The target is the core-binding (CB) domain of tyrosine recombinase XerC from Rickettsia africae.

Target sequence: TSIQALINKWQKYLVLQRNYSNHTVISYNNDLKHFLEFMNYYNSELVTINHIKTADIRLIRSWLAKRNCDNFTASSISRGLSAVKNFYRFLE

Starting antibody Fv, numbered sequentially along each chain: VH: QVQLVQSGAEVKKPGASVKVSCKASGYTFTRRDIHWVRQAPGQGLEWMGYIDPDDGFIKYNEKFRGKATMTSDTSASTAYMELSSLRSDDTAVYYCARNRGPSQAFAYWGQGTTVTVSS VL: DIVMTQSPSTLSASVGDRVTITCKASQDIEDYLAWYQQKPGKAPKLLISDATSLESGVPSRFSGSGSGTEFTLTISSLQPDDFATYFCQQDYEAPLTFGQGTKLEIK

Co-folded model of the target and the binder:
Amino acid sequence: TSIQALINKWQKYLVLQRNYSNHTVISYNNDLKHFLEFMNYYNSELVTINHIKTADIRLIRSWLAKRNCDNFTASSISRGLSAVKNFYRFLE
Amino acid sequence: QVQLVQSGAEVKKPGASVKVSCKASGYTFTRRDIHWVRQAPGQGLEWMGYIDPDDGFIKYNEKFRGKATMTSDTSASTAYMELSSLRSDDTAVYYCARNRGPSQAFAYWGQGTTVTVSS
Amino acid sequence: DIVMTQSPSTLSASVGDRVTITCKASQDIEDYLAWYQQKPGKAPKLLISDATSLESGVPSRFSGSGSGTEFTLTISSLQPDDFATYFCQQDYEAPLTFGQGTKLEIK
């Protein structure tokens, strides 16, 4: 199963089973894509499913610190963390 | 290992209420929805809804809205389902269940709680 | 609501037989289909998720196929332990819905 296939299933779950609005799903999808792009940087290679499964608190904190240094607002950072947590919960 | 252990069988009269419990162990309770499924005697399975113990969000099957009330107690790692204004056709086995992602299929089930409503 | 229709309602078979149970969805559910086995007095047991994915610990004689609106559970060589009721379930959209069940009986 590809990472994109997992993302597609997650997006459908949010809409079809959690009643998330399309605007929220788009925002969550963008936040997750930013996180995955950060993982490419952090791991110095294209993200794999194993990277996703083994991500730890240090990686998450590094990502949040970078977004703060890039001057994203506190609310945007919080939403991004919520999106990533939601995705991981879905995969458990 | 994930376990869901439910409260024992209940016998109730019409008009009463009943609260079924589902105690979870083997995982962090707030990290997964708890679903409720009923099975009337000799009948198939009906999904009743779920509760997300993290934020309290509930999705009801509209058939059971007003009949069922789902709650959870994170300190006890326990989900509850209360059935109100019981009628004889509420007689059924009530299961709690949990999926294992990314599928929403139910990999883990409680043992079931038989609720009998009789006059 | 997505209606799941199983056929047959009852199936009589002998040990060693190849049996097939079908499940039809009232709309396209892609591969969002699970199969369960249930024995009297017991909770359902998940056999197959995502239409074809065999759950850990389930014997390889069980297989699932199909996508879209038509799905099949196959038991390649029936064993005594397989006499039970089988349910399909869509996990595509809420409300999650089950087929009415197929009782597999010894002939």

Nothing here is measured in a lab: the structures are predictions, and each effect is judged by how a model scores the interface.

## Heavy R31I

The first swap is heavy R31I in CDR-H1. The arginine rests against target E92 and forms a salt bridge with it, while its backbone hydrogen-bonds to target R89. The variant scores far below the starting design, which remains the current lead. The model finds no reliable pose, possibly because a short, greasy isoleucine cannot pair with the glutamate.

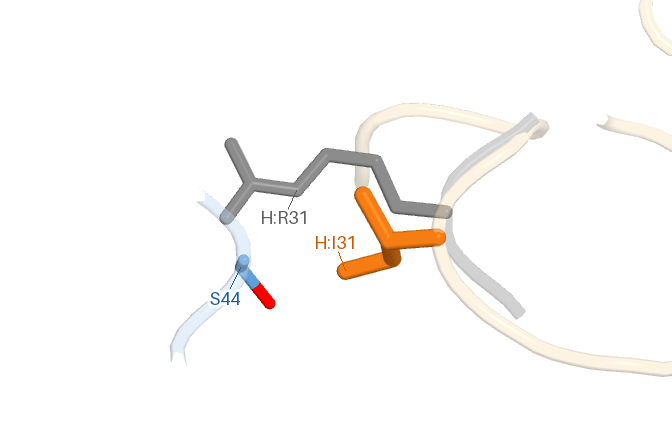
Heavy R31I near target S44, with the old binder overlaid on the new pose, the old side chain in gray, the new one in orange and target residues in blue. Only one of the repeated predictions is pictured each time, with dashes for its possible hydrogen bonds; the text follows the consensus of the predictions, so the two can differ.

## Light D91V

In CDR-L3, light D91 hydrogen-bonds to target Q17 through its backbone. Light D91V is predicted to be beneficial and becomes the current lead. Valine keeps that bond, and the changes appear elsewhere: light D50 pairs with target K9 and heavy Q104 engages target F90, while heavy P102 loses its packing against F90 and heavy R32 against target E92. Removing the charge may let neighboring loops settle differently.

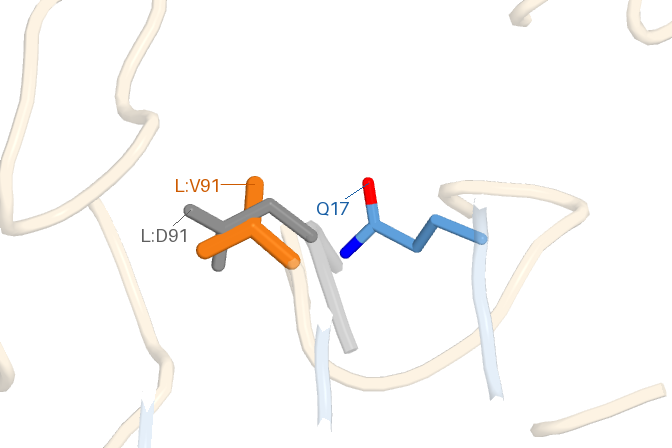
Light D91V beside target Q17.

## Heavy Q104I

Heavy Q104 in CDR-H3 now lies against target F90 and hydrogen-bonds to its backbone. With heavy Q104I, the antibody is far less likely to bind, by the model. No convincing complex emerges. Isoleucine lacks the amide and branches close to the backbone, and either feature could disturb this loop.

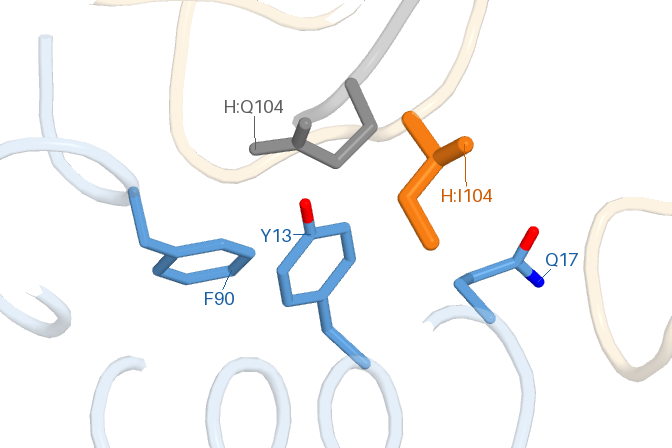
Heavy Q104I with target Y13, Q17 and F90.

## Heavy D52S

Heavy D52S replaces a CDR-H2 aspartate that forms salt bridges with target R18 and R89. The swap is predicted to destabilize the complex severely, leaving the pose uncertain. Serine can hydrogen-bond, but two converging arginines probably need a negative charge to offset them.

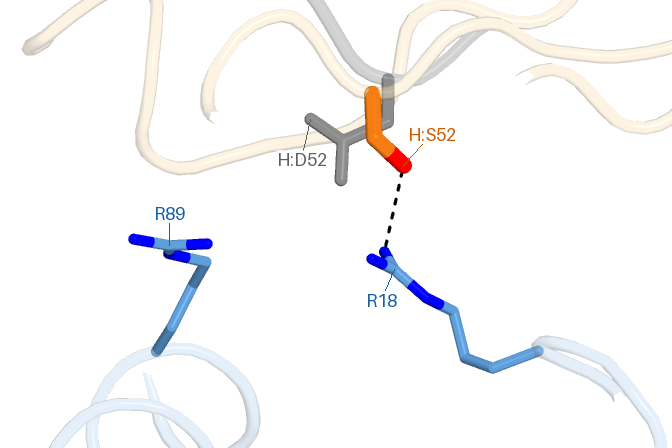
Heavy D52S with target R18 and R89.

## Light E93M

Light E93 in CDR-L3 leans on target L16, and light E93M makes it hydrophobic. The effect is predicted to be neutral, so the current lead stands. Methionine covers the same leucine, and heavy P102 regains contact with target F90. The carbon stem of glutamate may already supply all the packing this spot needs.

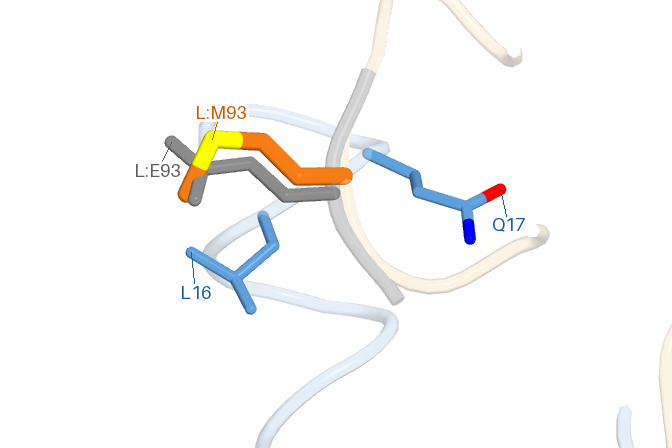
Light E93M next to target L16 and Q17.

## Heavy K59A

Heavy K59A trims a CDR-H2 lysine that hydrogen-bonds to target N19. The variant is inferior by the score and is dropped. Alanine only grazes target Q17, and despite some new contacts elsewhere, hydrogen bonds to target L16, R18 and F90 disappear. The long reach to N19 seems to help hold the antibody in position.

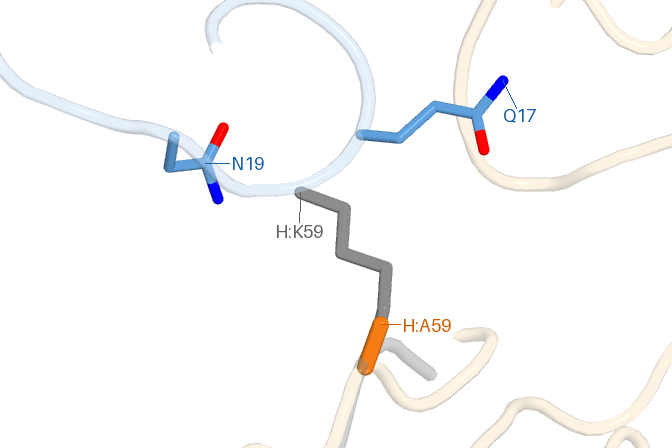
Heavy K59A with target Q17 and N19.

## Heavy R31K

Heavy R31K puts a different positive side chain at the position paired with target E92. It scores below the current lead. Lysine preserves both the salt bridge and the backbone bond to target R89, but heavy Y50 loses its hydrogen bond to target R18, and light A94 its bond to target L16. Taken with the isoleucine result, this suggests that charge does part of the job and arginine's longer reach or flat tip adds something more.

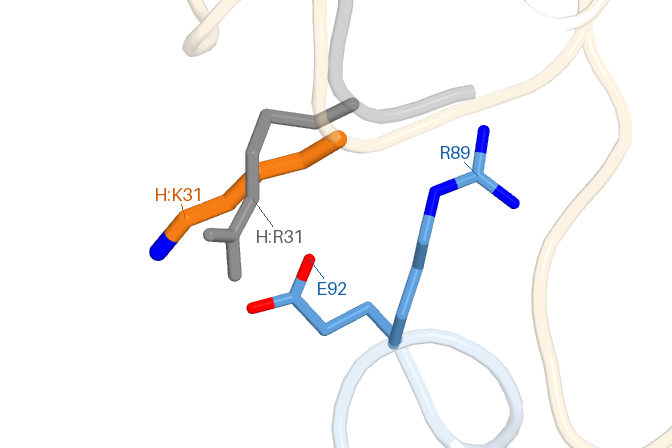
Heavy R31K alongside target R89 and E92.

## Heavy P102F

Heavy P102 in CDR-H3 sits against target L6, and heavy P102F puts a large aromatic ring there. The swap is predicted to be strongly deleterious. The model cannot place the antibody with confidence, perhaps because the ring is too bulky or the loop depends on proline's rigid backbone.

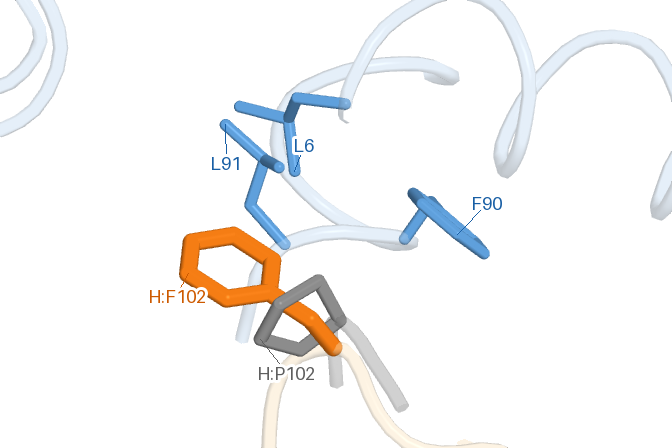
Heavy P102F with target L6, F90 and L91.

## Heavy R100H

Heavy R100H changes a CDR-H3 arginine that only brushes target E92. The variant scores far below the current lead and has no dependable pose. So faint a contact does not explain the drop, though the arginine might support the loop's shape or the local charge balance.

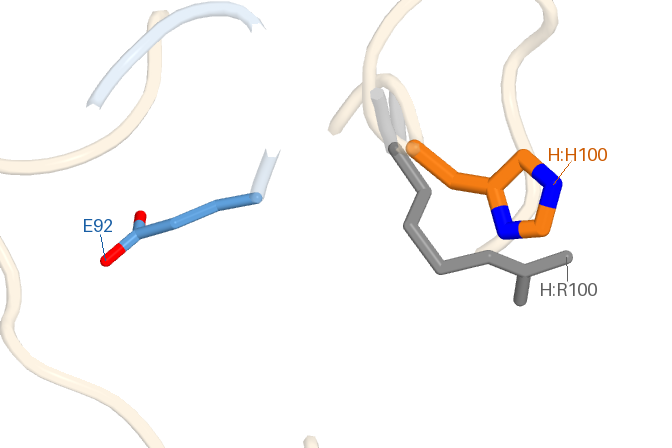
Heavy R100H near target E92.

## Light E30Q

In CDR-L1, light E30 lies along target K12 and forms a salt bridge with it. Light E30Q, which keeps the shape without the charge, scores level with the current lead and is not kept. Glutamine hardly reaches K12, so the bridge appears to contribute little, as is common for ion pairs exposed to water.

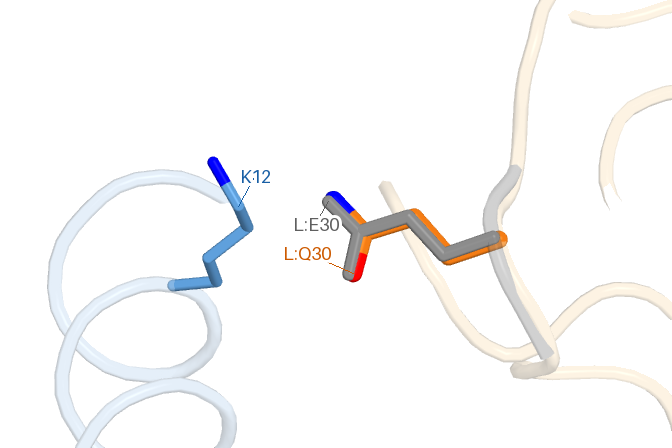
Light E30Q beside target K12.

## Heavy R32Y

Heavy R32 in CDR-H1 donates hydrogen bonds to the backbone of target R89 and E92. By the model, heavy R32Y makes binding far less likely, and no trustworthy arrangement is found. A stiff, neutral ring is probably a poor substitute for a flexible, positive side chain reaching toward backbone carbonyls.

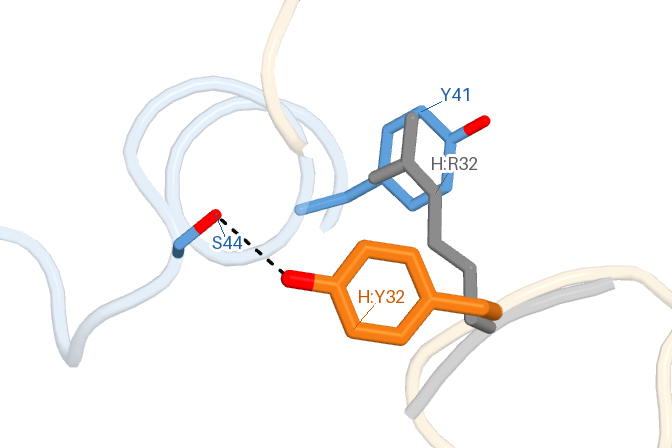
Heavy R32Y near target Y41 and S44, with the old binder overlaid on the new pose.

## Heavy G101E

Heavy G101E adds an acidic side chain to a CDR-H3 glycine that shares a main-chain hydrogen bond with target E92. The variant is far inferior by the score, and its pose is unresolved. Such a close approach likely leaves little room for a side chain, and a negative one could also repel E92.

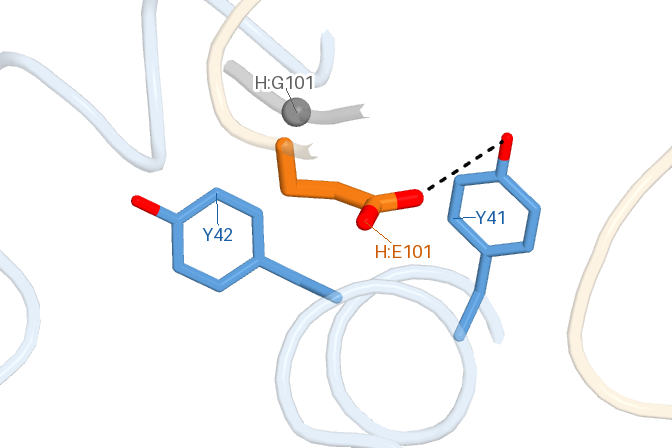
Heavy G101E near target Y41 and Y42, with the old binder overlaid on the new pose.

## Light L96H

Light L96 in CDR-L3 nestles against target Q17. Making it polar with light L96H is predicted to destabilize the complex. Histidine keeps the packing and adds a hydrogen bond to Q17, but among other shifts, heavy Y50 lets go of target R18 and heavy D33 loses its bond to target Y13. The new bond seems to cost more than it brings.

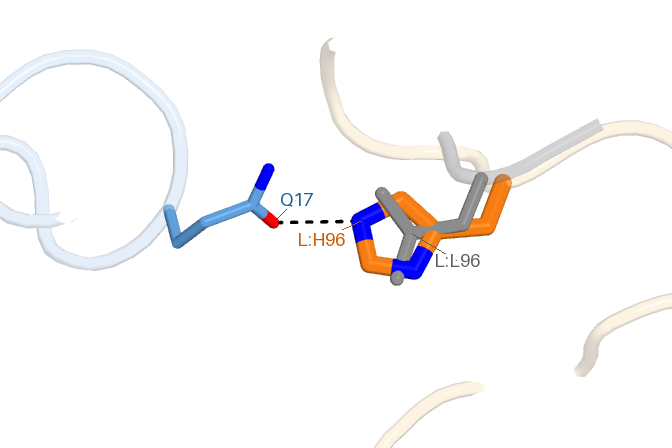
Light L96H next to target Q17.

## Heavy R32K

Heavy R32K revisits the arginine that bonds to the backbone of target R89 and E92. The variant scores above the current lead and replaces it, carrying light D91V along. Lysine keeps those bonds and also settles against E92, while heavy P102 meets target F90 again. Given the tyrosine result, the site appears to favor a flexible cation, and lysine's smaller tip may fit more easily.

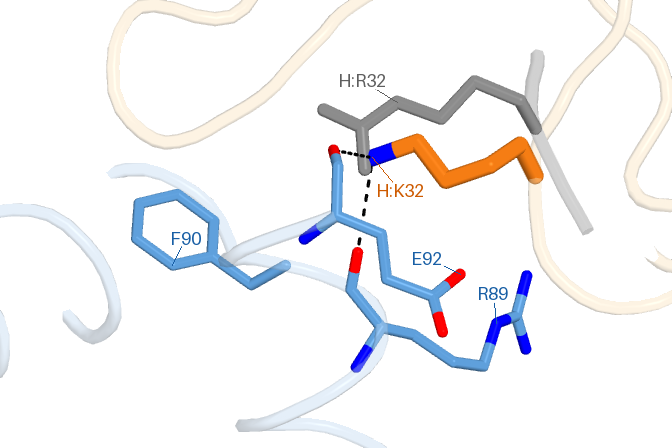
Heavy R32K with target R89, F90 and E92.

## Heavy D54Y

Heavy D54 in CDR-H2 makes only glancing contact with target R89. Heavy D54Y is predicted to be neutral, and the current lead is unchanged. The tyrosine and heavy R31 both now press against R89, but heavy D33 loses its salt bridge to that arginine. The gains and losses may cancel.

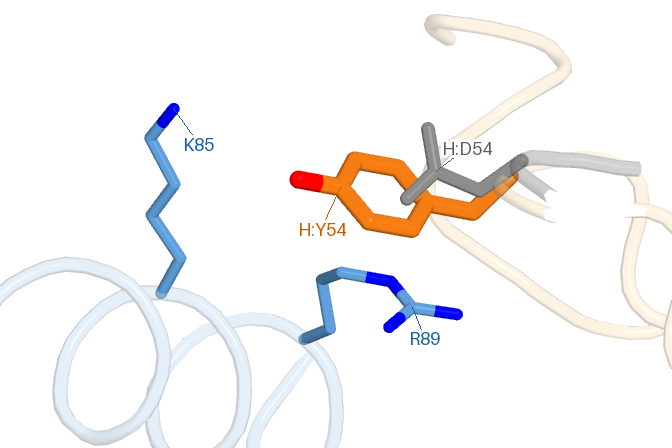
Heavy D54Y near target K85 and R89.

## Heavy P102M

Heavy P102 now touches target L6 and F90, and heavy P102M trades it for a flexible hydrophobic chain. The swap is predicted to be highly deleterious. Methionine reaches further, adding target K9 and L91, but the interface rearranges: heavy D55 pairs with target R18 in place of heavy D33, and heavy Q104 loses its bond to F90. Since phenylalanine also fares badly, proline's compact, rigid shape probably matters more than extra contact.

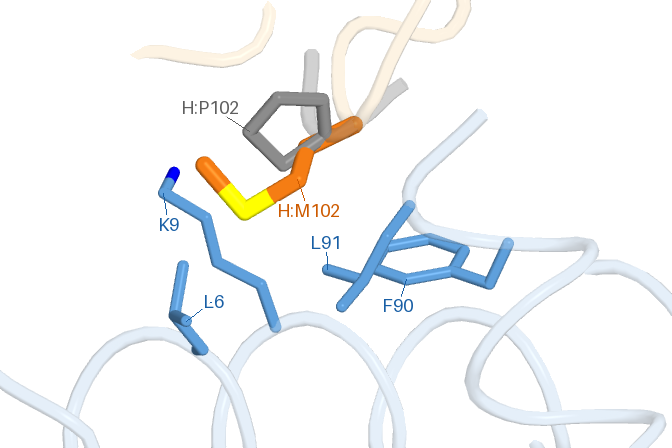
Heavy P102M with target L6, K9, F90 and L91.

## Light Y32Q

Light Y32Q replaces a CDR-L1 tyrosine that skims target K9 and K12. The swap is predicted to stabilize the complex and joins the current lead. Glutamine itself only brushes K9. Elsewhere, heavy F57 closes on target R18 and the light Y92 backbone bonds to target Q17, while heavy Q104 leaves target F90 and light D50 loses its bridge to K9. Removing the ring may let the antibody reseat, though the contacts offer no clear explanation.

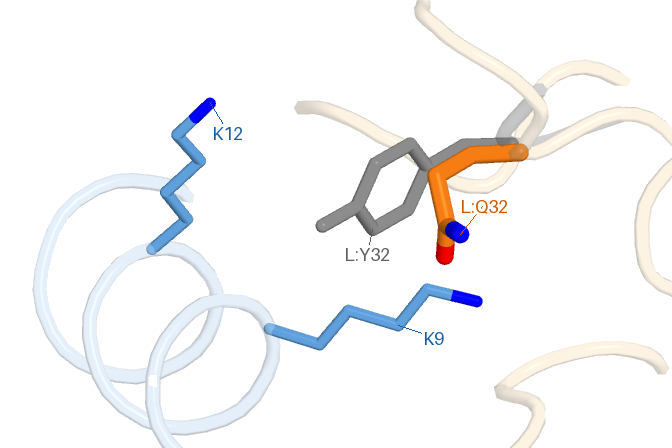
Light Y32Q beside target K9 and K12.

## What the predictions favor

The best design overall combines light D91V, heavy R32K and light Y32Q. It scores far above the starting antibody, and its interface is predicted with confidence.

Final sequence: VH: QVQLVQSGAEVKKPGASVKVSCKASGYTFTRKDIHWVRQAPGQGLEWMGYIDPDDGFIKYNEKFRGKATMTSDTSASTAYMELSSLRSDDTAVYYCARNRGPSQAFAYWGQGTTVTVSS VL: DIVMTQSPSTLSASVGDRVTITCKASQDIEDQLAWYQQKPGKAPKLLISDATSLESGVPSRFSGSGSGTEFTLTISSLQPDDFATYFCQQVYEAPLTFGQGTKLEIK

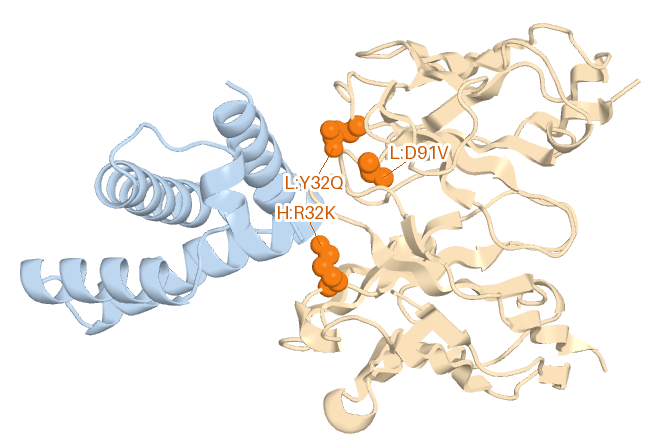
The final complex, with the target in pale blue, the antibody in pale orange and the side chains changed by light D91V, heavy R32K and light Y32Q as orange spheres.

The predictions favor a heavy chain that matches the target's charges. Around target E92 and the neighboring backbone, that means flexible positive side chains, with arginine preferred at heavy 31 and lysine at heavy 32. Target R18 and R89 call for an acid at heavy 52, accompanied in the model by heavy D33, with heavy Y50 and F57 flanking R18. Target N19 favors a long hydrogen-bond donor such as heavy K59. In CDR-H3, heavy R100, G101, P102 and Q104 are best kept, since every swap tried there scores far lower.

The light chain, facing target K9, K12, L16 and Q17, has more latitude. The model prefers valine to aspartate at light 91, glutamine to tyrosine at light 32 and leucine to histidine at light 96, while the charge at either light 30 or light 93 appears dispensable. Above all, the predictions argue against adding bulk at heavy 101 or 102, removing the charge at heavy 31, 32 or 52, and assuming that extra contacts make a better interface.